Designing a minibinder for Holliday junction resolvase

An aspartate near the end of a helix is the most distinctive residue of this site on Holliday junction resolvase, offering a binder both a charged side chain and an accessible backbone. The binder here is a helical minibinder of 77 residues. All structures and outcomes below are computed, and none is measured in an experiment.

Target sequence: MGKAQREKGKRGERELANYLRDYGYDCRRGQQYSGSNGDADVVGLPGIHIECKRVERLNIYDAIQQAINDTQAEQLPAGKEIYPAVFHRRNRGSWLATMRLEDWINLYREWDAGRQGG

Starting binder sequence: GEIEAKALEIYQINAAYAERRIRRRARREGWSPEETRRRLREAFGLLYEAFELYVTYGPDDEEASRARSALLREALQ

The aspartate is target D22. It lies in a helical stretch with E15, N18, Y19, R21 and Y23, which leads into a loop containing G24, Y25 and D26. The starting binder meets this surface with its first and third helices. Each candidate makes one substitution in the template, meaning the best design so far, and is compared with it.

1. What is the binding verdict on L72->R? It is unfavorable, with far weaker binding predicted. In the template, L72 on the binder's third helix rests against target D22 and G24. With arginine, the binder has no reliable placement. Although an acidic residue is nearby, this spot probably suits a nonpolar side chain better than a long, charged one. The template keeps L72.

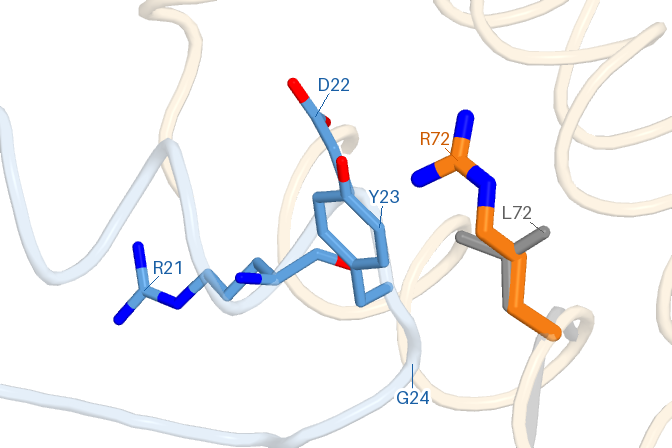
L72->R is laid onto the earlier design's pose, with the old side chain in gray, the new one in orange and target R21, D22, Y23 and G24 in blue. Each close-up shows one of several predicted models, with close polar atoms joined by dashes; the text goes by what most predictions agree on, which may be fewer bonds.

2. How does binding shift, if at all, with R68->N? Predicted binding shifts downward. Binder R68, on the third helix, forms a salt bridge with target D22, and the candidate cannot be positioned with confidence. Asparagine is shorter and neutral, so it likely lacks both the reach and the charge for that pairing. R68 stays.

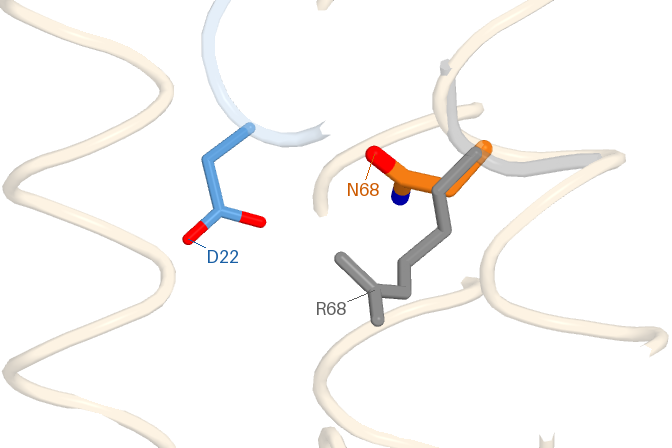
R68->N is shown beside target D22.

3. Does N14->Q compromise binding relative to the template? No, it is predicted to match it. N14, on the binder's first helix, makes a hydrogen bond to the backbone of target D22. Glutamine carries the same amide one carbon farther out, and the binder adopts a different pose in which Q14 only grazes target D26. The tie therefore does not show that the two amides do the same job. The template is unchanged.

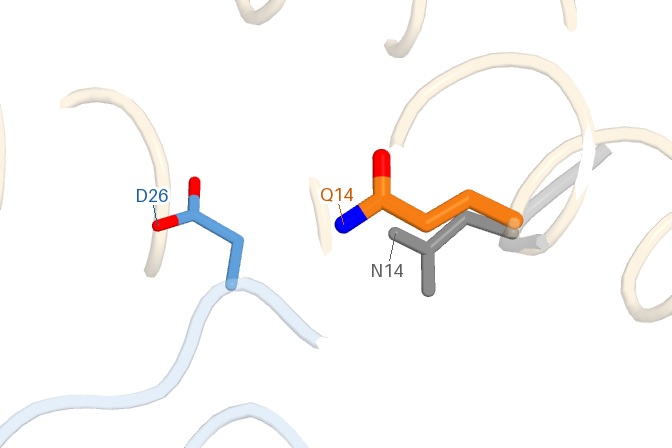
N14->Q is shown near target D26, with the old binder laid onto the new pose.

4. How does S69->G compare with the template in affinity? It is predicted to outperform the template by a wide margin. S69, on the binder's third helix, lies against target R21 and G24, whereas glycine only brushes R21. A turn away, binder S65 now packs against target N18 and forms hydrogen bonds with N18 and R21. In exchange, binder R27 loses its hydrogen bond to the backbone of target G118, binder R66 its salt bridge with target D26, and binder L72 its packing against target G24. Removing the side chain may let the helix settle into a better position. This candidate becomes the template.

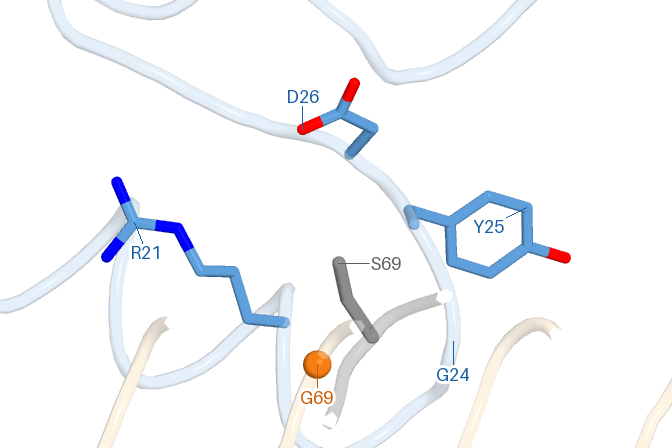
S69->G is shown with target R21, G24, Y25 and D26.

5. Would Y54->I make a stronger or a weaker binder? A much weaker one, according to the prediction. In the current template, Y54 reaches from the binder's second helix to lie against target D22. With isoleucine, no dependable pose emerges. The shorter, branched side chain may be unable to fill the space occupied by the aromatic ring. Y54 is retained.

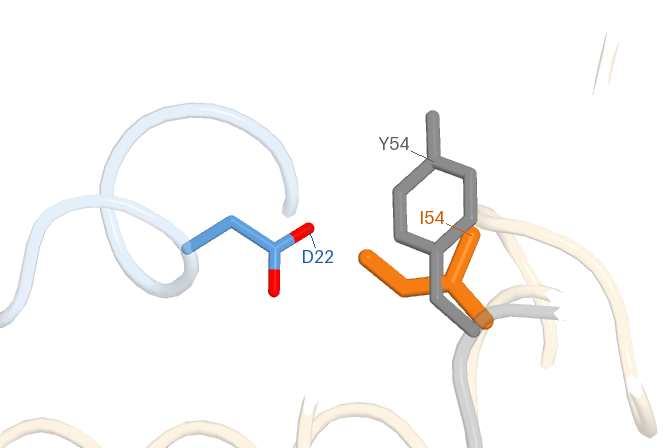
Y54->I is laid onto the earlier design's pose beside target D22.

6. Is binding gained or reduced with S65->T? Computed binding is sharply reduced. Binder S65, on the third helix, hydrogen-bonds to target N18 and R21, and the threonine candidate has no trustworthy placement. Threonine keeps the hydroxyl but adds a methyl group, which suggests that there is little spare room against target N18. The template keeps serine.

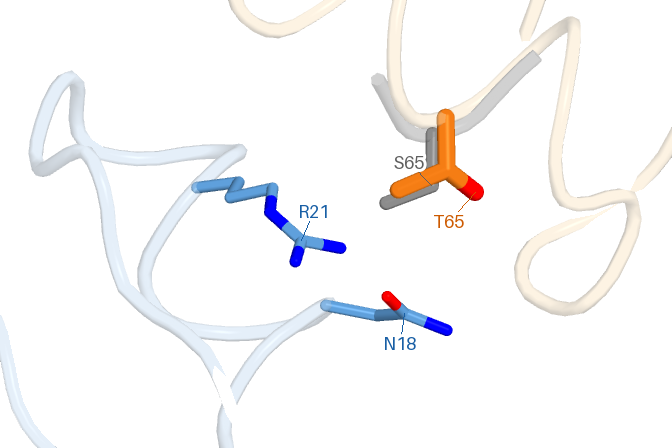
S65->T is shown with target N18 and R21.

7. What is the verdict on G69->A? It is unfavorable, as binding is expected to be far weaker. Binder G69 makes only glancing contact with target R21, and with alanine the arrangement of the complex becomes uncertain. Alanine usually stabilizes a helix better than glycine, yet both it and serine fare much worse here. The likely reason is that even a small side chain obstructs close approach. G69 stays.

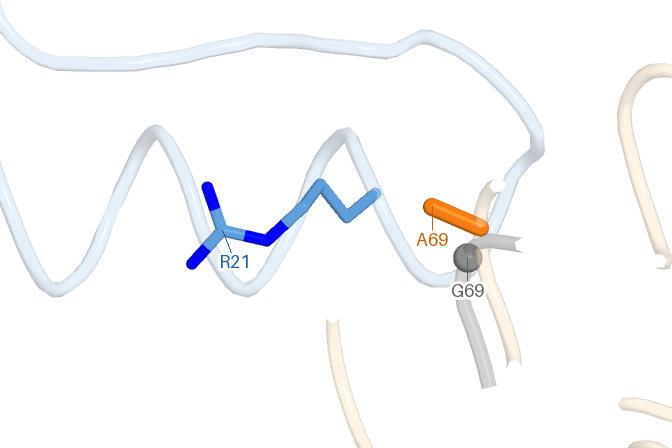
G69->A is shown next to target R21.

8. Which way, if either, does binding move with S65->D? It moves steeply downward in the prediction. The hydroxyl of binder S65 gives way to a carboxylate, and no convincing pose replaces the one with hydrogen bonds to target N18 and R21. Aspartate could in principle pair with that arginine, but its bulk and charge may fit poorly where serine sits. The substitution is dropped.

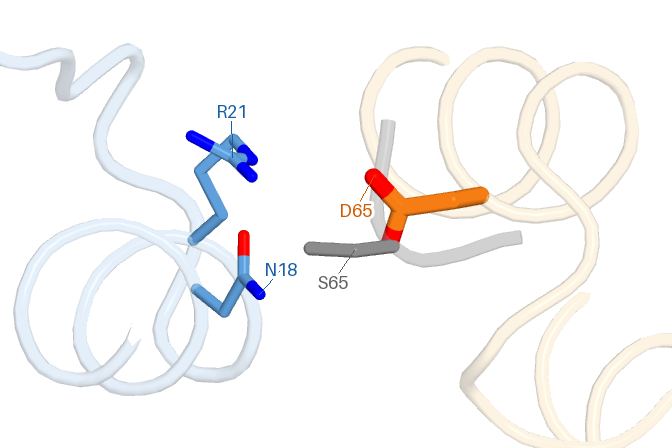
S65->D is shown alongside target N18 and R21.

9. Does S65->E compromise binding relative to the template? Yes, modelled binding suffers severely. Glutamate is longer and more flexible than aspartate, but it too leaves the binder without a reliable position. Taken together, the substitutions at binder position 65 suggest that contact with target N18 and R21 depends on a small, unbranched side chain bearing a hydroxyl. S65 remains.

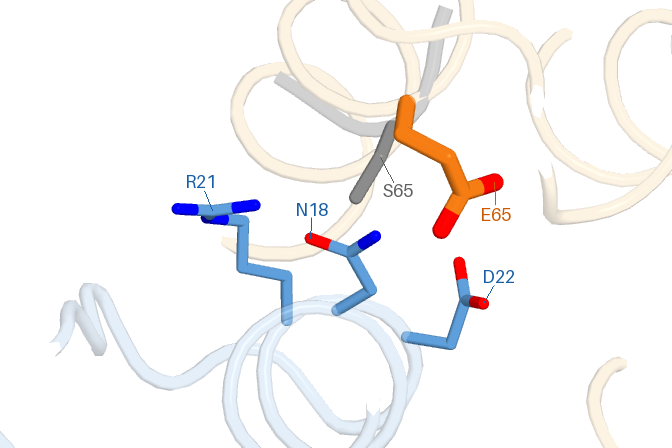
S65->E is laid onto the earlier design's pose with target N18, R21 and D22.

10. How does the affinity of E62->D compare with that of the template? It is predicted to fall far short. E62, early in the binder's third helix, forms a salt bridge with target R21 and a hydrogen bond with target N18. Aspartate preserves the charge, yet the candidate cannot be placed with confidence. Being a carbon shorter, it probably lacks the necessary reach. E62 is kept.

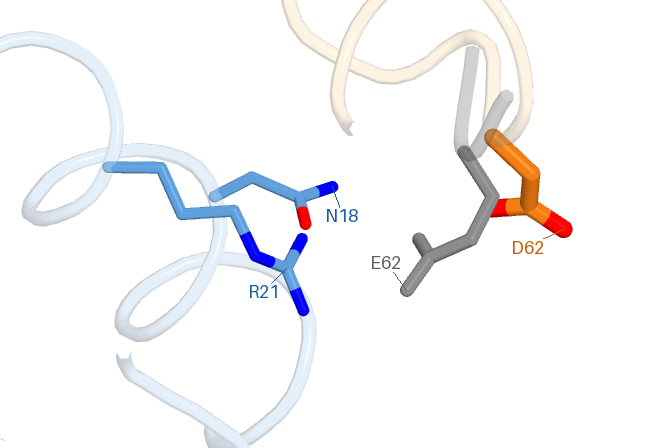
E62->D is laid onto the earlier design's pose near target N18 and R21.

11. Would E62->Y bind more strongly or more weakly? Far more weakly, the prediction suggests. Tyrosine can form hydrogen bonds, but its bulky, neutral ring cannot reproduce the salt bridge from binder E62 to target R21, and the pose is left in doubt. Alongside the aspartate result, this implies that charge and length both matter. The template stands.

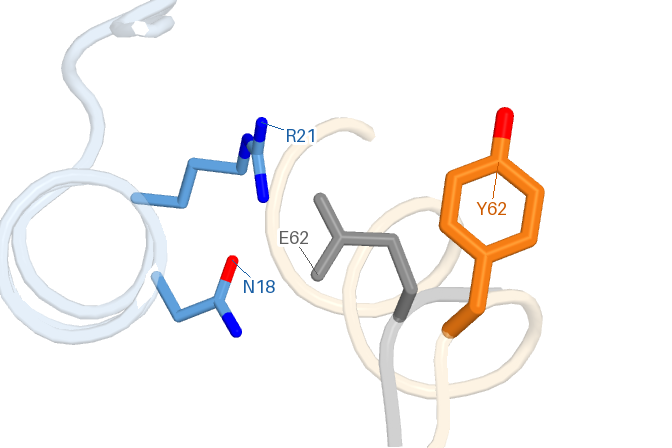
E62->Y is laid onto the earlier design's pose beside target N18 and R21.

12. Is binding gained or reduced with L76->F? A gain is predicted. L76, at the end of the binder's third helix, only skims target Y23 and G24. Phenylalanine packs against G24, and binder L72 also gains packing with target Y23 and G24. A glycine leaves its backbone exposed, and a broad ring plausibly covers that surface better than leucine does. This candidate becomes the template, carrying G69 and F76.

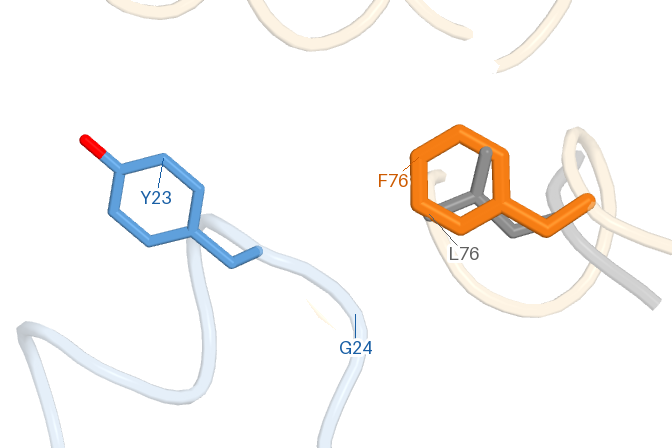
L76->F is shown with target Y23 and G24.

13. What is the binding verdict on L72->V? It is favorable, with stronger binding predicted. Binder L72 lies against target D22, Y23 and G24, while valine keeps D22 and G24 and gives up Y23. The contacts alone do not explain the gain, though a compact nonpolar side chain may fit more easily between binder G69 and F76. V72 joins them in the template.

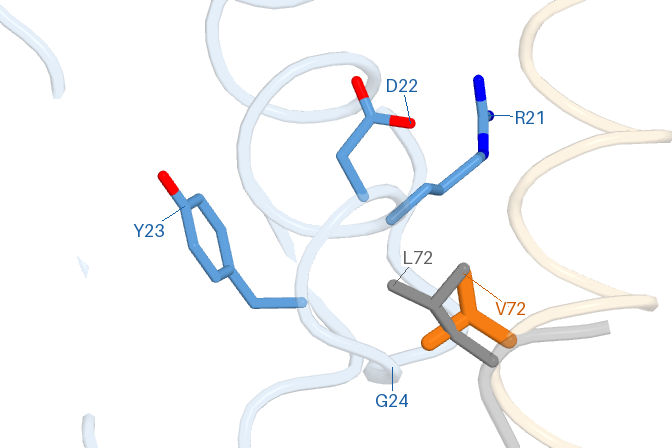
L72->V is shown with target R21, D22, Y23 and G24.

14. How does binding shift, if at all, with A5->E? No real shift is predicted. Position 5, on the binder's first helix, has no consistent contact with the target as either alanine or glutamate, which probably explains the tolerance. Elsewhere, the hydrogen bond from binder E62 to target N18 disappears at no evident cost. The template keeps A5.

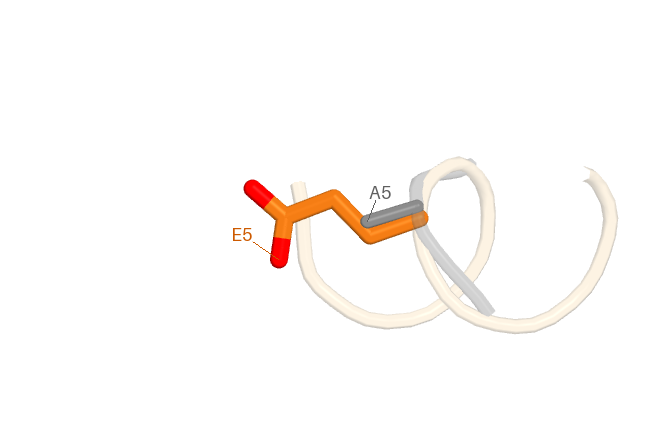
A5->E is shown with no target residue close enough to be drawn.

15. Does K6->G compromise binding relative to the template? No, computed binding is about the same. K6, on the binder's first helix, lightly touches target Y19 and Y23, and glycine makes no lasting contact. Binder E62 again loses its hydrogen bond to target N18. The lysine appears to contribute little to the interface, but removing it brings no benefit, so K6 stays.

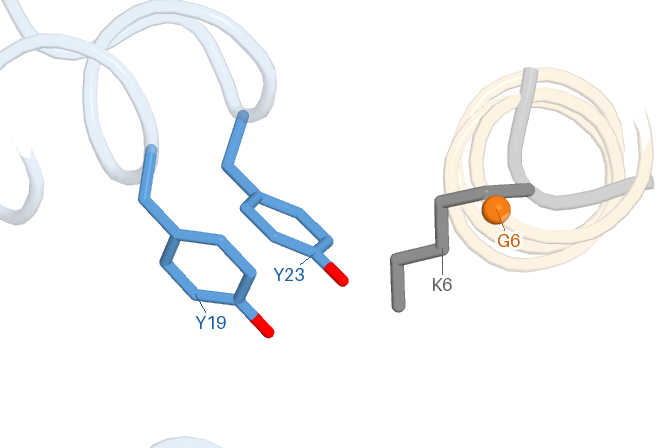
K6->G is shown near target Y19 and Y23.

16. How does R73->Q compare with the template in affinity? The two are predicted to match closely. R73, on the binder's third helix, packs against target G24 and D26 and forms a salt bridge with D26. Glutamine retains only the G24 contact, and the hydrogen bond between binder E62 and target N18 is also lost. The salt bridge seems dispensable, perhaps because water competes for charges at the edge of the site. The template is unchanged.

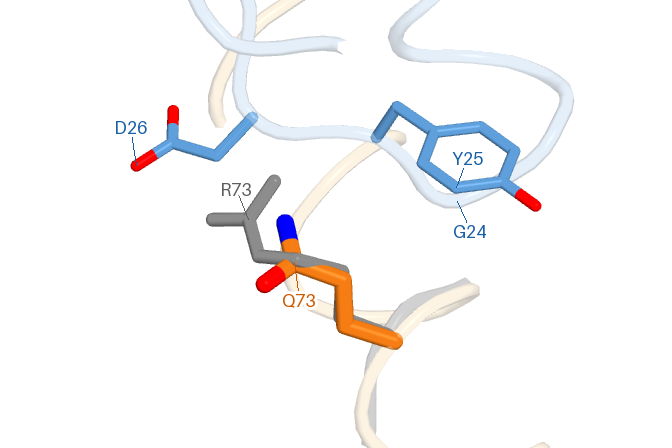
R73->Q is shown with target G24, Y25 and D26.

17. Would I10->T make a stronger or a weaker binder? Neither, as it seems equivalent in the prediction. I10, on the binder's first helix, rests against target D22 and Y23. Threonine, similarly branched but smaller and more polar, keeps only the Y23 contact. Packing against target D22 from this position apparently adds little. The substitution is not carried forward.

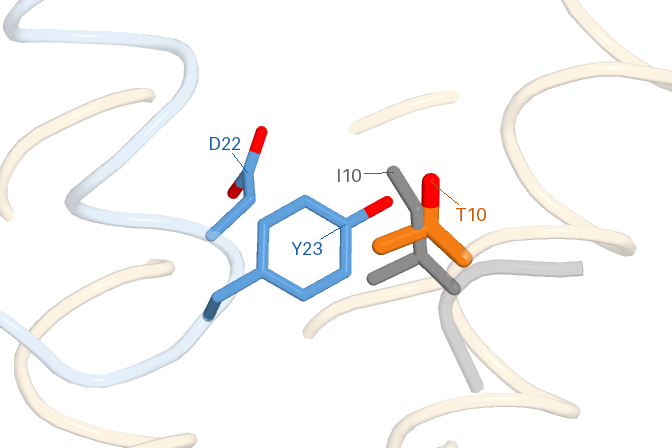
I10->T is shown beside target D22 and Y23.

18. Is binding gained or reduced with N14->M? Predicted binding is greatly reduced. Methionine cannot donate the hydrogen bond that binder N14 makes to the backbone of target D22, and the candidate finds no dependable pose. Since glutamine is tolerated here, although in an earlier template and with a different pose, the position seems to favor a polar amide. N14 stays.

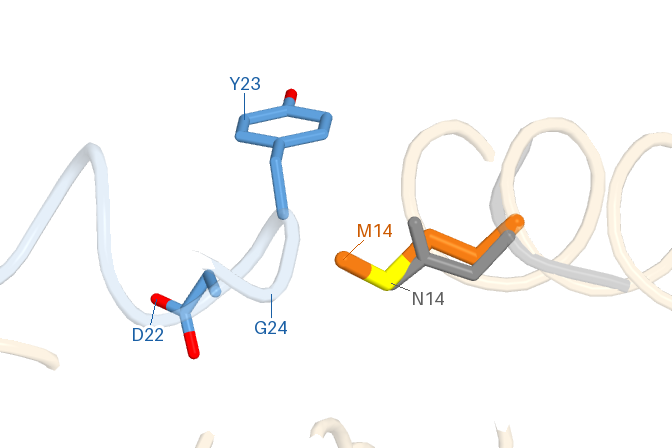
N14->M is laid onto the earlier design's pose with target D22, Y23 and G24.

The best design overall is candidate 13, which combines S69->G, L76->F and L72->V. Its interface is modelled with confidence, and it is predicted to bind far better than the starting binder.

Final binder sequence: GEIEAKALEIYQINAAYAERRIRRRARREGWSPEETRRRLREAFGLLYEAFELYVTYGPDDEEASRARGALVREAFQ

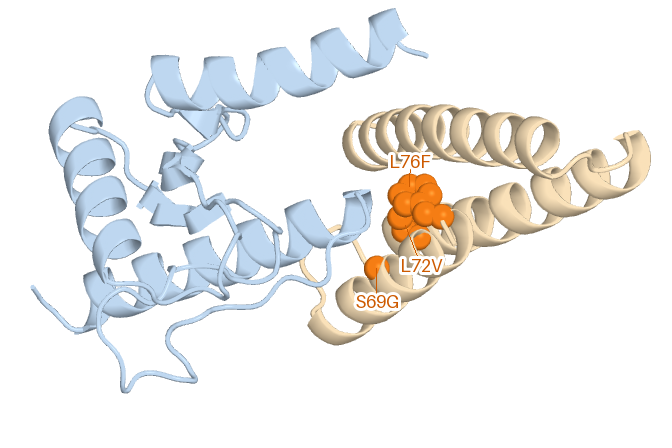
The whole final complex is shown with the target in pale blue, the binder in pale orange and the side chains that differ from the start as orange spheres.

For this target, the predictions favor a third helix that lies close against the site. On the binder, that means glycine at 69, a compact nonpolar valine at 72, and an aromatic ring at 76 to cover target G24. They also favor closely matched polar side chains: binder S65 for target N18 and R21, binder E62 for target R21, and binder R68 for target D22. The binder's other helices support the hold on that aspartate through the ring of Y54 and the amide of N14.

Binder positions 5, 6, 10 and 73 each tolerate the substitution tried, and the salt bridge to target D26 appears optional. The predictions argue against adding a side chain at binder position 69, enlarging or charging S65, shortening E62 or replacing it with a neutral ring, and trading R68 for a short neutral residue. They likewise disfavor giving up the ring at 54, placing a long charged side chain at 72, or putting a nonpolar one at 14.